On ClpS, an adaptor of the bacterial Clp protease, this nanobody covers a pair of helices and the loop leading into one of them. The surface mixes exposed hydrophobic side chains with a cluster of acidic ones, and an arginine sits to one side.

The target, from the Bacteroidota/Chlorobiota group: MTQANKPASTEETLELEDVETSASEPWRVILYNDEDHTFEEVIAQLIKAIQCTREKASQLTFEVHHHGSAVVYEGEFDKALRVKAILEEIDLITEIKG

The starting nanobody: QLQLVESGGGLVQPGGSLRLSCEASGFTFSRNSFYWYRQAPGKQRELVAFIGSSGFANYADSVKGRFTISRDNAKNTVYLQMNSLRPEDTAIYYCVTPLRVRGRIRYYWGKGTPVTVSS

Co-folded model of the target and the binder:
Amino acid sequence: MTQANKPASTEETLELEDVETSASEPWRVILYNDEDHTFEEVIAQLIKAIQCTREKASQLTFEVHHHGSAVVYEGEFDKALRVKAILEEIDLITEIKG
Amino acid sequence: QLQLVESGGGLVQPGGSLRLSCEASGFTFSRNSFYWYRQAPGKQRELVAFIGSSGFANYADSVKGRFTISRDNAKNTVYLQMNSLRPEDTAIYYCVTPLRVRGRIRYYWGKGTPVTVSS
């Protein structure tokens, strides 16, 4: 019974491997463009929220401006929630998608 | 009163260089970031370069490697060094700085300096 579900050494691994790895599929925090923040403010808040380099924060800020939005974090849900909360401390417009 | 005055534009051949200047007055220059925008005839304004109060810079892909933004806090001036100019760089170039006034951002624009790249 449970042994039949074991991915025995002969069973196609597999699917179980790709499923378990994907089970916590990355959660994305999306930052949207707005006209109520300067680049400097967005860059500073991104560094605080995702602890990236200033260069990366600047790149993301430019992308948000040019494309209307950017994915600024991809990972575990608990961290995505924290990133979203930190960005929203200064009323940035964000969304989490799974 | 806050003012931004651009200069250094002109007519140049493809492959040439120009250095634009933006002299700022009426506010604390060293704490502000600056943008260079450009607008070609019939096109929307395009952000070309950014320089933060700390001096770090970012560039649009279309100019990366050819343009350099810099600042001289002692002279209250921002520069845009434009090298390897192409006809598609033809535009009016604007110096822009944001200032937060009573919780709202006001974007202050210079009047622009025209750049024409043509054989």
């Amino acid at each position: 019974m449970t042994q039949a579900n074991k991915p025995a050494s002969t069973e196609e691994t597999l699917e179980l491997e790709d499923v378990e790895t994907s089970a916590s599929e990355p959660w994305r925090v999306i930052l949207y463009n707005d006209e109520d923040h300067t680049f400097e403010e967005v860059i500073a808040q991104l560094i605080k929220a995702i602890q990236c380099t200033r260069e990366k924060a600047s790149q993301l800020t430019f992308e948000v401006h040019h494309h209307g939005s950017a994915v600024v974090y991809e990972g575990e849900f608990d961290k995505a929630l924290r990133v979203k909360a930190i960005l929203e401390e200064i009323d940035l417009i964000t969304e989490i998608k799974g | 009163q806050l003012q931004l005055v651009e200069s250094g534009g002109g007519l140049v051949q493809p492959g040439g260089s120009l250095r634009l200047s933006c002299e700022a007055s009426g506010f604390t220059f060293s704490r502000n970031s600056f943008y260079w925008y450009r607008q070609a005839p019939g096109k929307q304004r395009e952000l070309v370069a950014f320089i933060g109060s700390s001096g770090f810079a970012n560039y649009a892909d279309s100019v990366k490697g050819r343009f350099t933004i810099s600042r001289d806090n002692a002279k209250n001036t921002v520069y845009l060094q434009m090298n390897s100019l192409r006809p598609e760089d033809t535009a009016i170039y604007y110096c822009v700085t944001p200032l937060r006034v009573r919780g709202r951002i006001r974007y202050y624009w210079g009047k622009g300096t025209p750049v024409t790249v043509s054989s």

Every structure here is a computer model, and every effect on binding is predicted from those models rather than measured. Residues are numbered sequentially along each chain, without an antibody numbering scheme. Each design is made from the best one so far, the incumbent, and compared with it.

## Design 1: P98L

Let's talk about P98L, which replaces a CDR3 proline resting on the target's T38. It is predicted to hurt binding badly, and the starting design stays. The model no longer settles on a reliable pose. Proline restricts the backbone, so it may hold CDR3 in a shape that suits the target's loop.

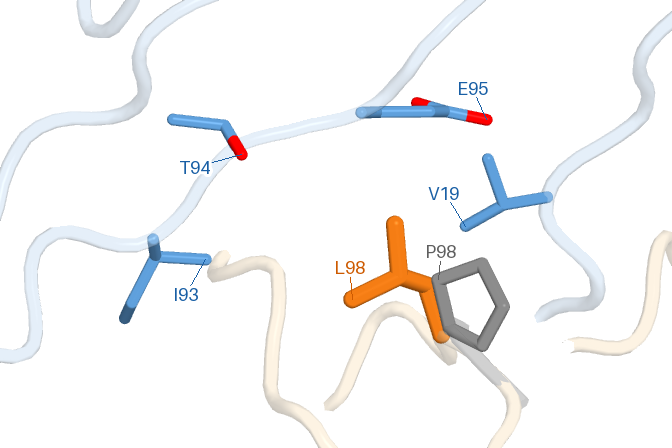
P98L, with the old binder laid onto the new pose, showing the old side chain in gray, the new one in orange and target residues V19, I93, T94 and E95 in blue. Only one of the repeated predictions is pictured each time, with dashes for its possible hydrogen bonds; the discussion ignores those that don't recur across predictions.

## Design 2: R100G

R100, also in CDR3, forms a salt bridge with target E41 and a hydrogen bond to the backbone of target D36. The short version for R100G: far worse predicted binding, so arginine stays. No trustworthy pose emerges. Glycine removes the side chain and makes the loop more flexible, and either could be responsible.

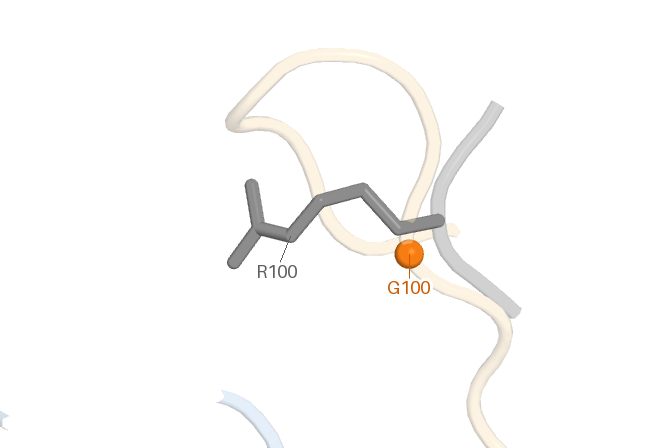
R100G, with the old binder laid onto the new pose and no target residue near enough to draw.

## Design 3: S33E

In CDR1, S33 only grazes the target's E40. The predicted grip of the S33E variant tightens greatly, making it the incumbent.

The glutamate lies against target T38, F39 and E40 and hydrogen-bonds to the backbone of the latter two. They begin a helix, where exposed backbone NH groups welcome a carboxylate, which probably outweighs repulsion from E40's side chain. Elsewhere, binder Y37 meets target H65, and binder S54 and Y107 gain hydrogen bonds to target R54 and the E35 backbone, respectively.

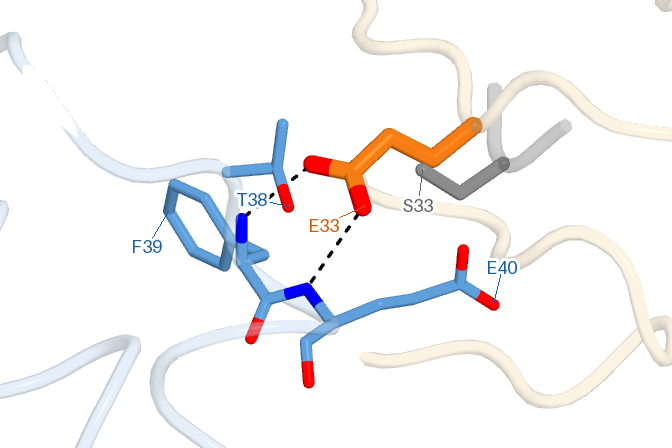
S33E beside target residues T38, F39 and E40.

## Design 4: G52R

G52 in CDR2 makes only glancing contact with target E40. Introduced into the incumbent, G52R produces a large predicted loss in binding and is dropped. The model cannot place the binder with confidence. Arginine would complement the nearby acid, but there may be no room for it.

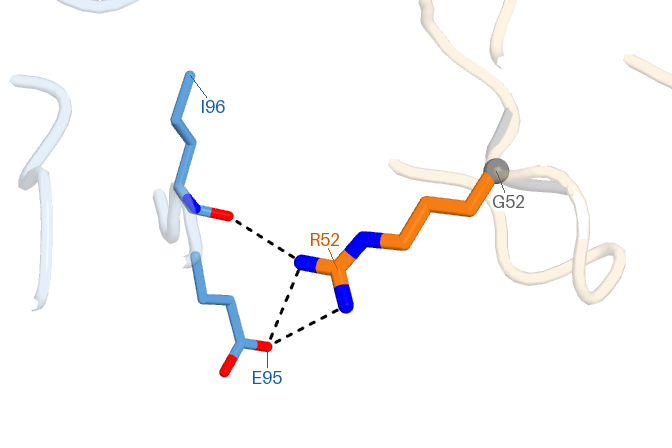
G52R, with the old binder overlaid on the new pose near target E95 and I96.

## Design 5: G52R and P98Y

This design replaces both the glycine near target E40 and the proline on target T38. The binder with G52R and P98Y is expected to bind far less avidly than the incumbent, so neither is kept. Again the pose is uncertain. G52R was damaging alone, so this says little about the tyrosine.

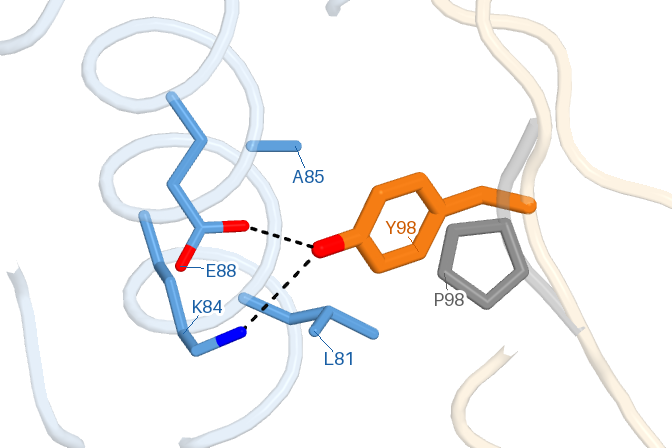
P98Y, with the old binder overlaid on the new pose near target L81, K84, A85 and E88.

## Design 6: I105L

Let's talk about I105L, at a CDR3 position lying along target D36, H37 and T38. It helps predicted binding and joins the incumbent. Leucine touches the same residues, while binder L47 picks up target H66 and binder S54 loses its hydrogen bond to target R54. Leucine's branching may fit the loop better, though the contacts offer no clear explanation.

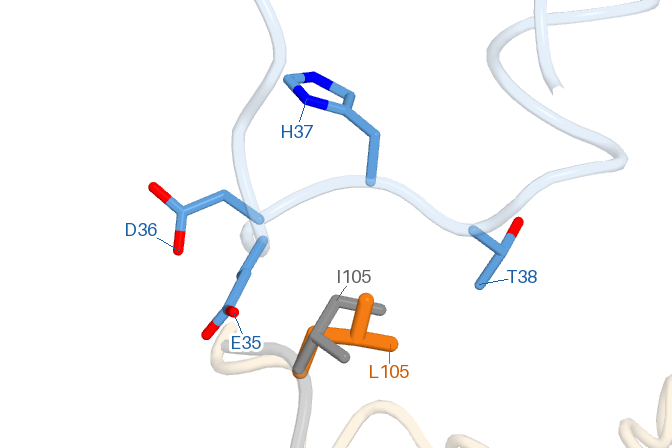
I105L against target residues E35, D36, H37 and T38.

## Design 7: G52A and Y59F

In CDR2, G52 and Y59 only brush the target, at E40 and F62 respectively. The short version for G52A with Y59F: binding is expected to improve, and both carry forward. Alanine now rests against target E40, while F59 remains marginal. A methyl group filling a small gap is a plausible reason, but this design cannot separate the two mutations.

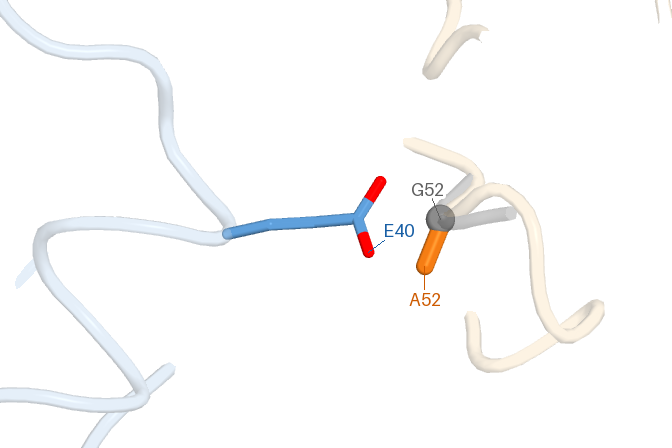
G52A next to target E40.

## Design 8: F50Y and P98L

F50 in CDR2 nestles among target F39, E40, I43 and F62, and P98 sits on target T38. The modelled grip of the F50Y and P98L variant loosens sharply, and the incumbent stands.

Tyrosine keeps the hydrophobic contacts but loses target E40, and leucine still touches T38. Binder Y107 lets go of target E35, although binder Y35 gains a hydrogen bond to the target's F39 backbone. P98L was harmful alone and could account for the loss, leaving the effect of F50Y unknown.

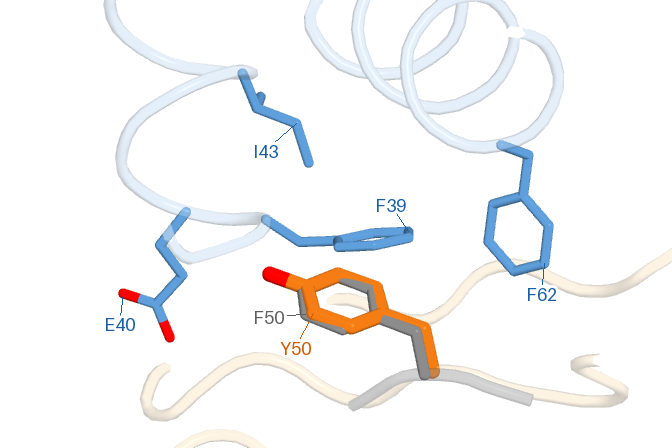
F50Y among target residues F39, E40, I43 and F62.

## Design 9: A52N

The binder's A52 presses its methyl group against target E40. Introduced into the incumbent, A52N produces a steep loss in computed binding, so alanine stays. Asparagine makes its own hydrogen bond to E40, but the neighboring binder residue S53 loses its backbone and side-chain bonds to that glutamate. Together with the arginine result, this suggests that position 52 has room only for something small.

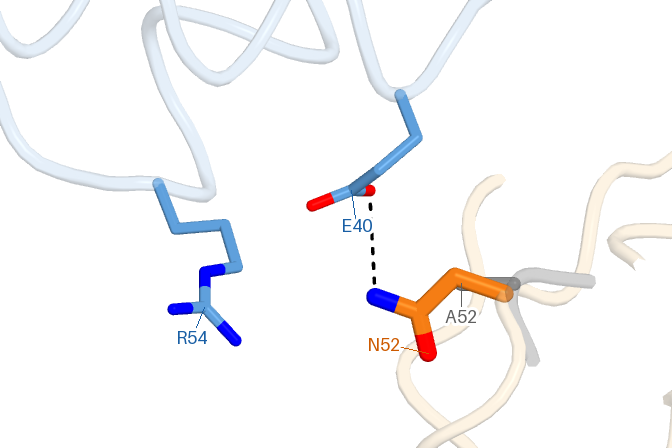
A52N with target residues E40 and R54.

## Design 10: F59N

The binder's F59 scarcely reaches target F62. With F59N, the binder is predicted to bind about as avidly as the incumbent, which keeps its place. Asparagine is just as peripheral, so the aromatic ring seems to contribute little.

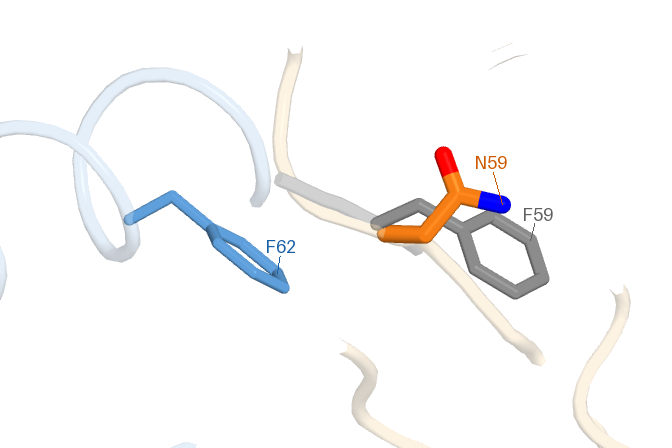
F59N near target F62.

## Design 11: E33W

Let's talk about E33W, which replaces the CDR1 glutamate bonded to the backbone of target F39 and E40. It is predicted to hurt binding, and glutamate stays.

Tryptophan contacts target F39, E40 and I43 and hydrogen-bonds to E40, but the bonds to the backbone disappear. Binder A52 and S53 also lose their hold on E40. Added bulk apparently cannot make up for leaving the helix end uncapped and disturbing CDR2.

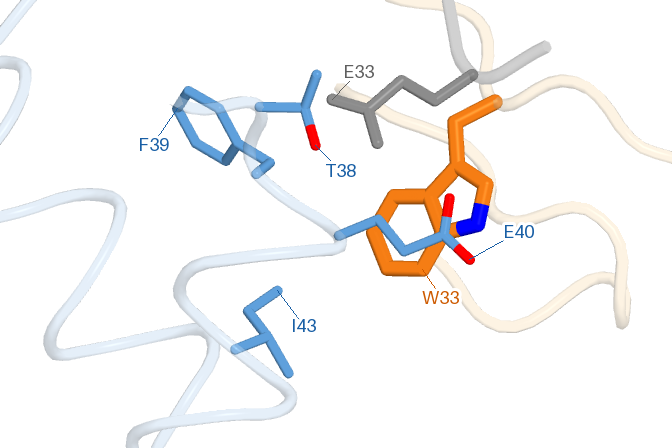
E33W beside target residues T38, F39, E40 and I43.

## Design 12: F56S

F56 in CDR2 lies across target R54, E55 and S58. The short version for F56S: binding is predicted to be much weaker, so the mutation is discarded. Serine hardly reaches R54, the binder shifts, and hydrogen bonds vanish between binder L47 and target H66 and between binder N58 and target S58. The ring probably braces the nanobody against this helix.

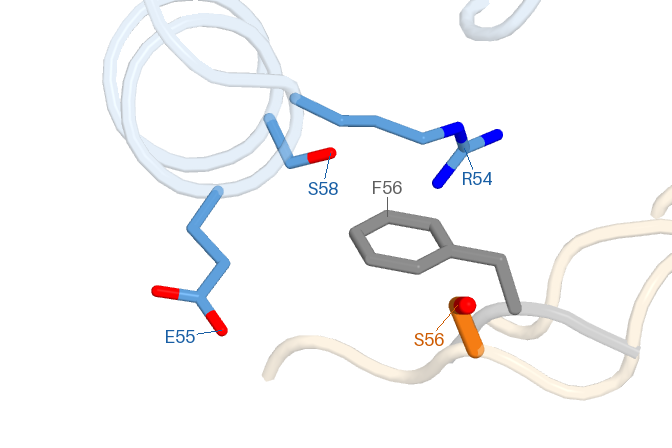
F56S with target residues R54, E55 and S58.

## Design 13: S54D

The binder's S54, in CDR2, sits at the edge of contact with the target's R54. The predicted grip of the S54D variant tightens, and it becomes the incumbent. Aspartate forms a salt bridge with that arginine, and binder E33 adds a hydrogen bond to target T38. The new charge pair is the likeliest source of the gain.

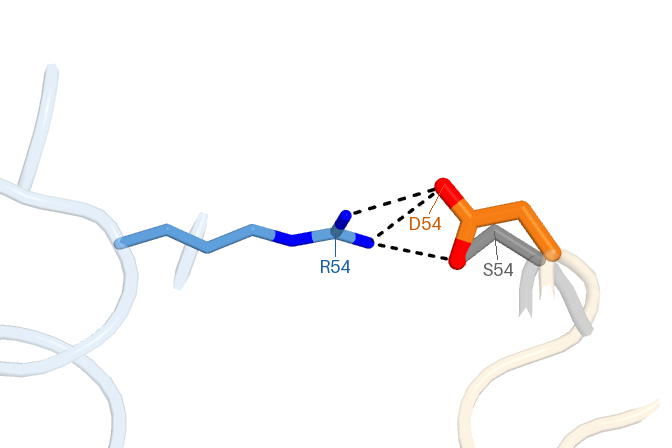
The binder's S54D beside the target's R54.

## Design 14: Y107K

Y107 in CDR3 leans on target E35 and hydrogen-bonds to the backbone of target E35 and H37. Introduced into the incumbent, Y107K produces essentially no net change in predicted binding, and tyrosine stays. Lysine trades those contacts for a salt bridge with E35, while binder E33 loses its bond to target T38. The gains and losses seem to cancel.

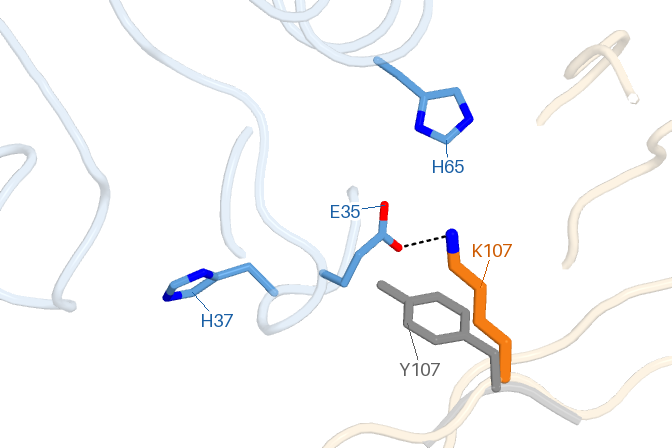
Y107K with target residues E35, H37 and H65.

## Design 15: F59L

Here leucine replaces the binder phenylalanine that skims target F62. The F59L binder is expected to bind about as avidly as the incumbent and does not displace it. Leucine makes equally little contact, as befits a position on the rim of the interface.

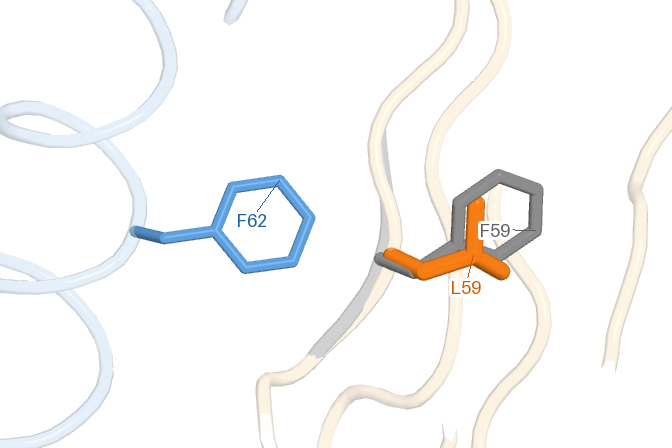
F59L near target F62.

## Design 16: R100Y

Let's talk about R100Y, which swaps out the CDR3 arginine linked to target E41 and the D36 backbone. It leaves predicted binding about the same, so the incumbent remains. Tyrosine lies against E41 and hydrogen-bonds to it. Given how glycine fared, this position appears to need a side chain that can reach E41, with or without a positive charge.

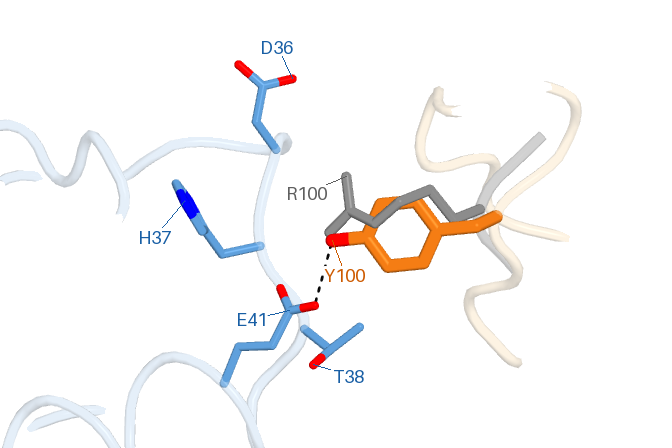
R100Y with target residues D36, H37, T38 and E41.

## Design 17: D54E

Binder D54 pairs with target R54, and glutamate carries the same charge on a chain one carbon longer. The short version for D54E: worse computed binding, so aspartate stays. The salt bridge survives, but the carboxylate now comes close to target E40. Repulsion between the acids probably explains the loss.

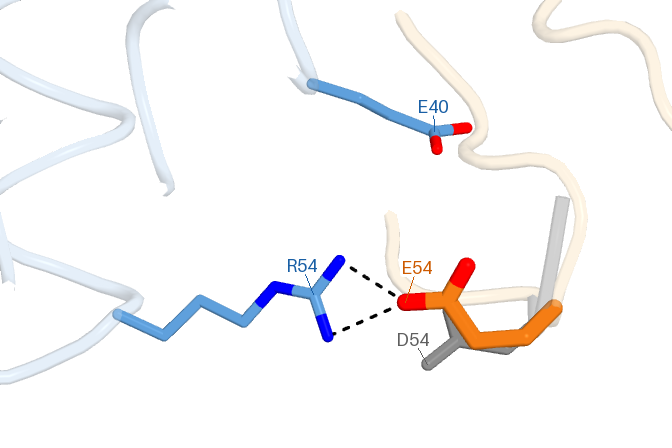
D54E with target residues E40 and R54.

## Design 18: F59I

F59I puts a beta-branched side chain where the binder's phenylalanine just brushes target F62. The modelled grip neither tightens nor loosens appreciably, and the incumbent holds. Isoleucine also makes minimal contact, and binder A60 settles against F62 without evident benefit. The position seems too peripheral for its shape to matter.

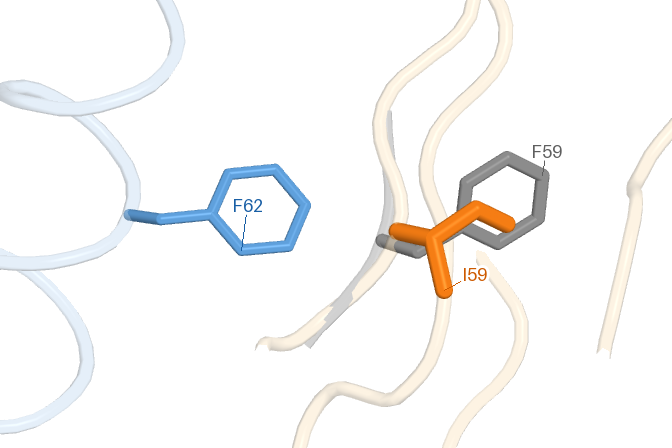
F59I near target F62.

## What ClpS wants from a binder

The best design overall is design 13, which carries S33E, G52A, S54D, Y59F and I105L. It is predicted to bind far better than the starting nanobody, and its interface is modelled with confidence.

Its sequence: QLQLVESGGGLVQPGGSLRLSCEASGFTFSRNEFYWYRQAPGKQRELVAFIASDGFANFADSVKGRFTISRDNAKNTVYLQMNSLRPEDTAIYYCVTPLRVRGRLRYYWGKGTPVTVSS

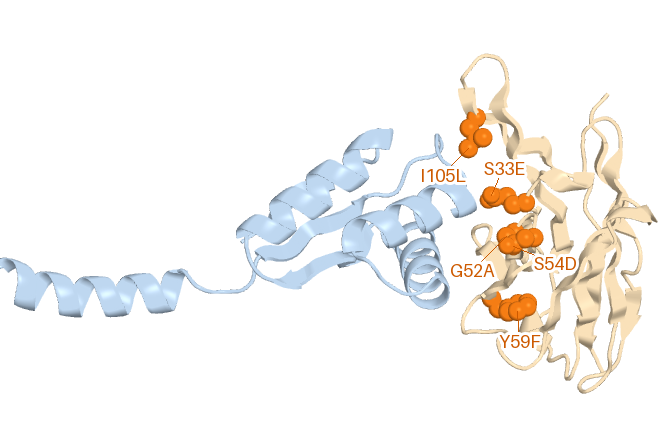
The whole final complex, with the target in pale blue, the binder in pale orange and side chains that differ from the start as orange spheres.

The predictions favor a binder that closely fits the helix end at target T38, F39 and E40. Glutamate at binder position 33 bonds to the exposed backbone there and does better than serine or tryptophan, despite the acidic surroundings. Binder position 52 is best kept small, as alanine is, leaving S53 free to engage target E40. Arginine and asparagine at 52 are both costly.

Along the other helix, the models favor a ring at binder position 56 and a short acid at 54, which pairs with target R54 while staying clear of target E40. Binder L47 and F50 cover the hydrophobic patch around target F39 and F62, though neither was varied alone.

Against the target's loop, the predictions favor proline at binder position 98, leucine at 105 and a long side chain at 100, either arginine or tyrosine. Leucine at 98 and glycine at 100 are changes to avoid. There is more freedom at the binder's edges, where 107 accepts tyrosine or lysine, and 59 takes phenylalanine, asparagine, leucine or isoleucine with little change in predicted binding.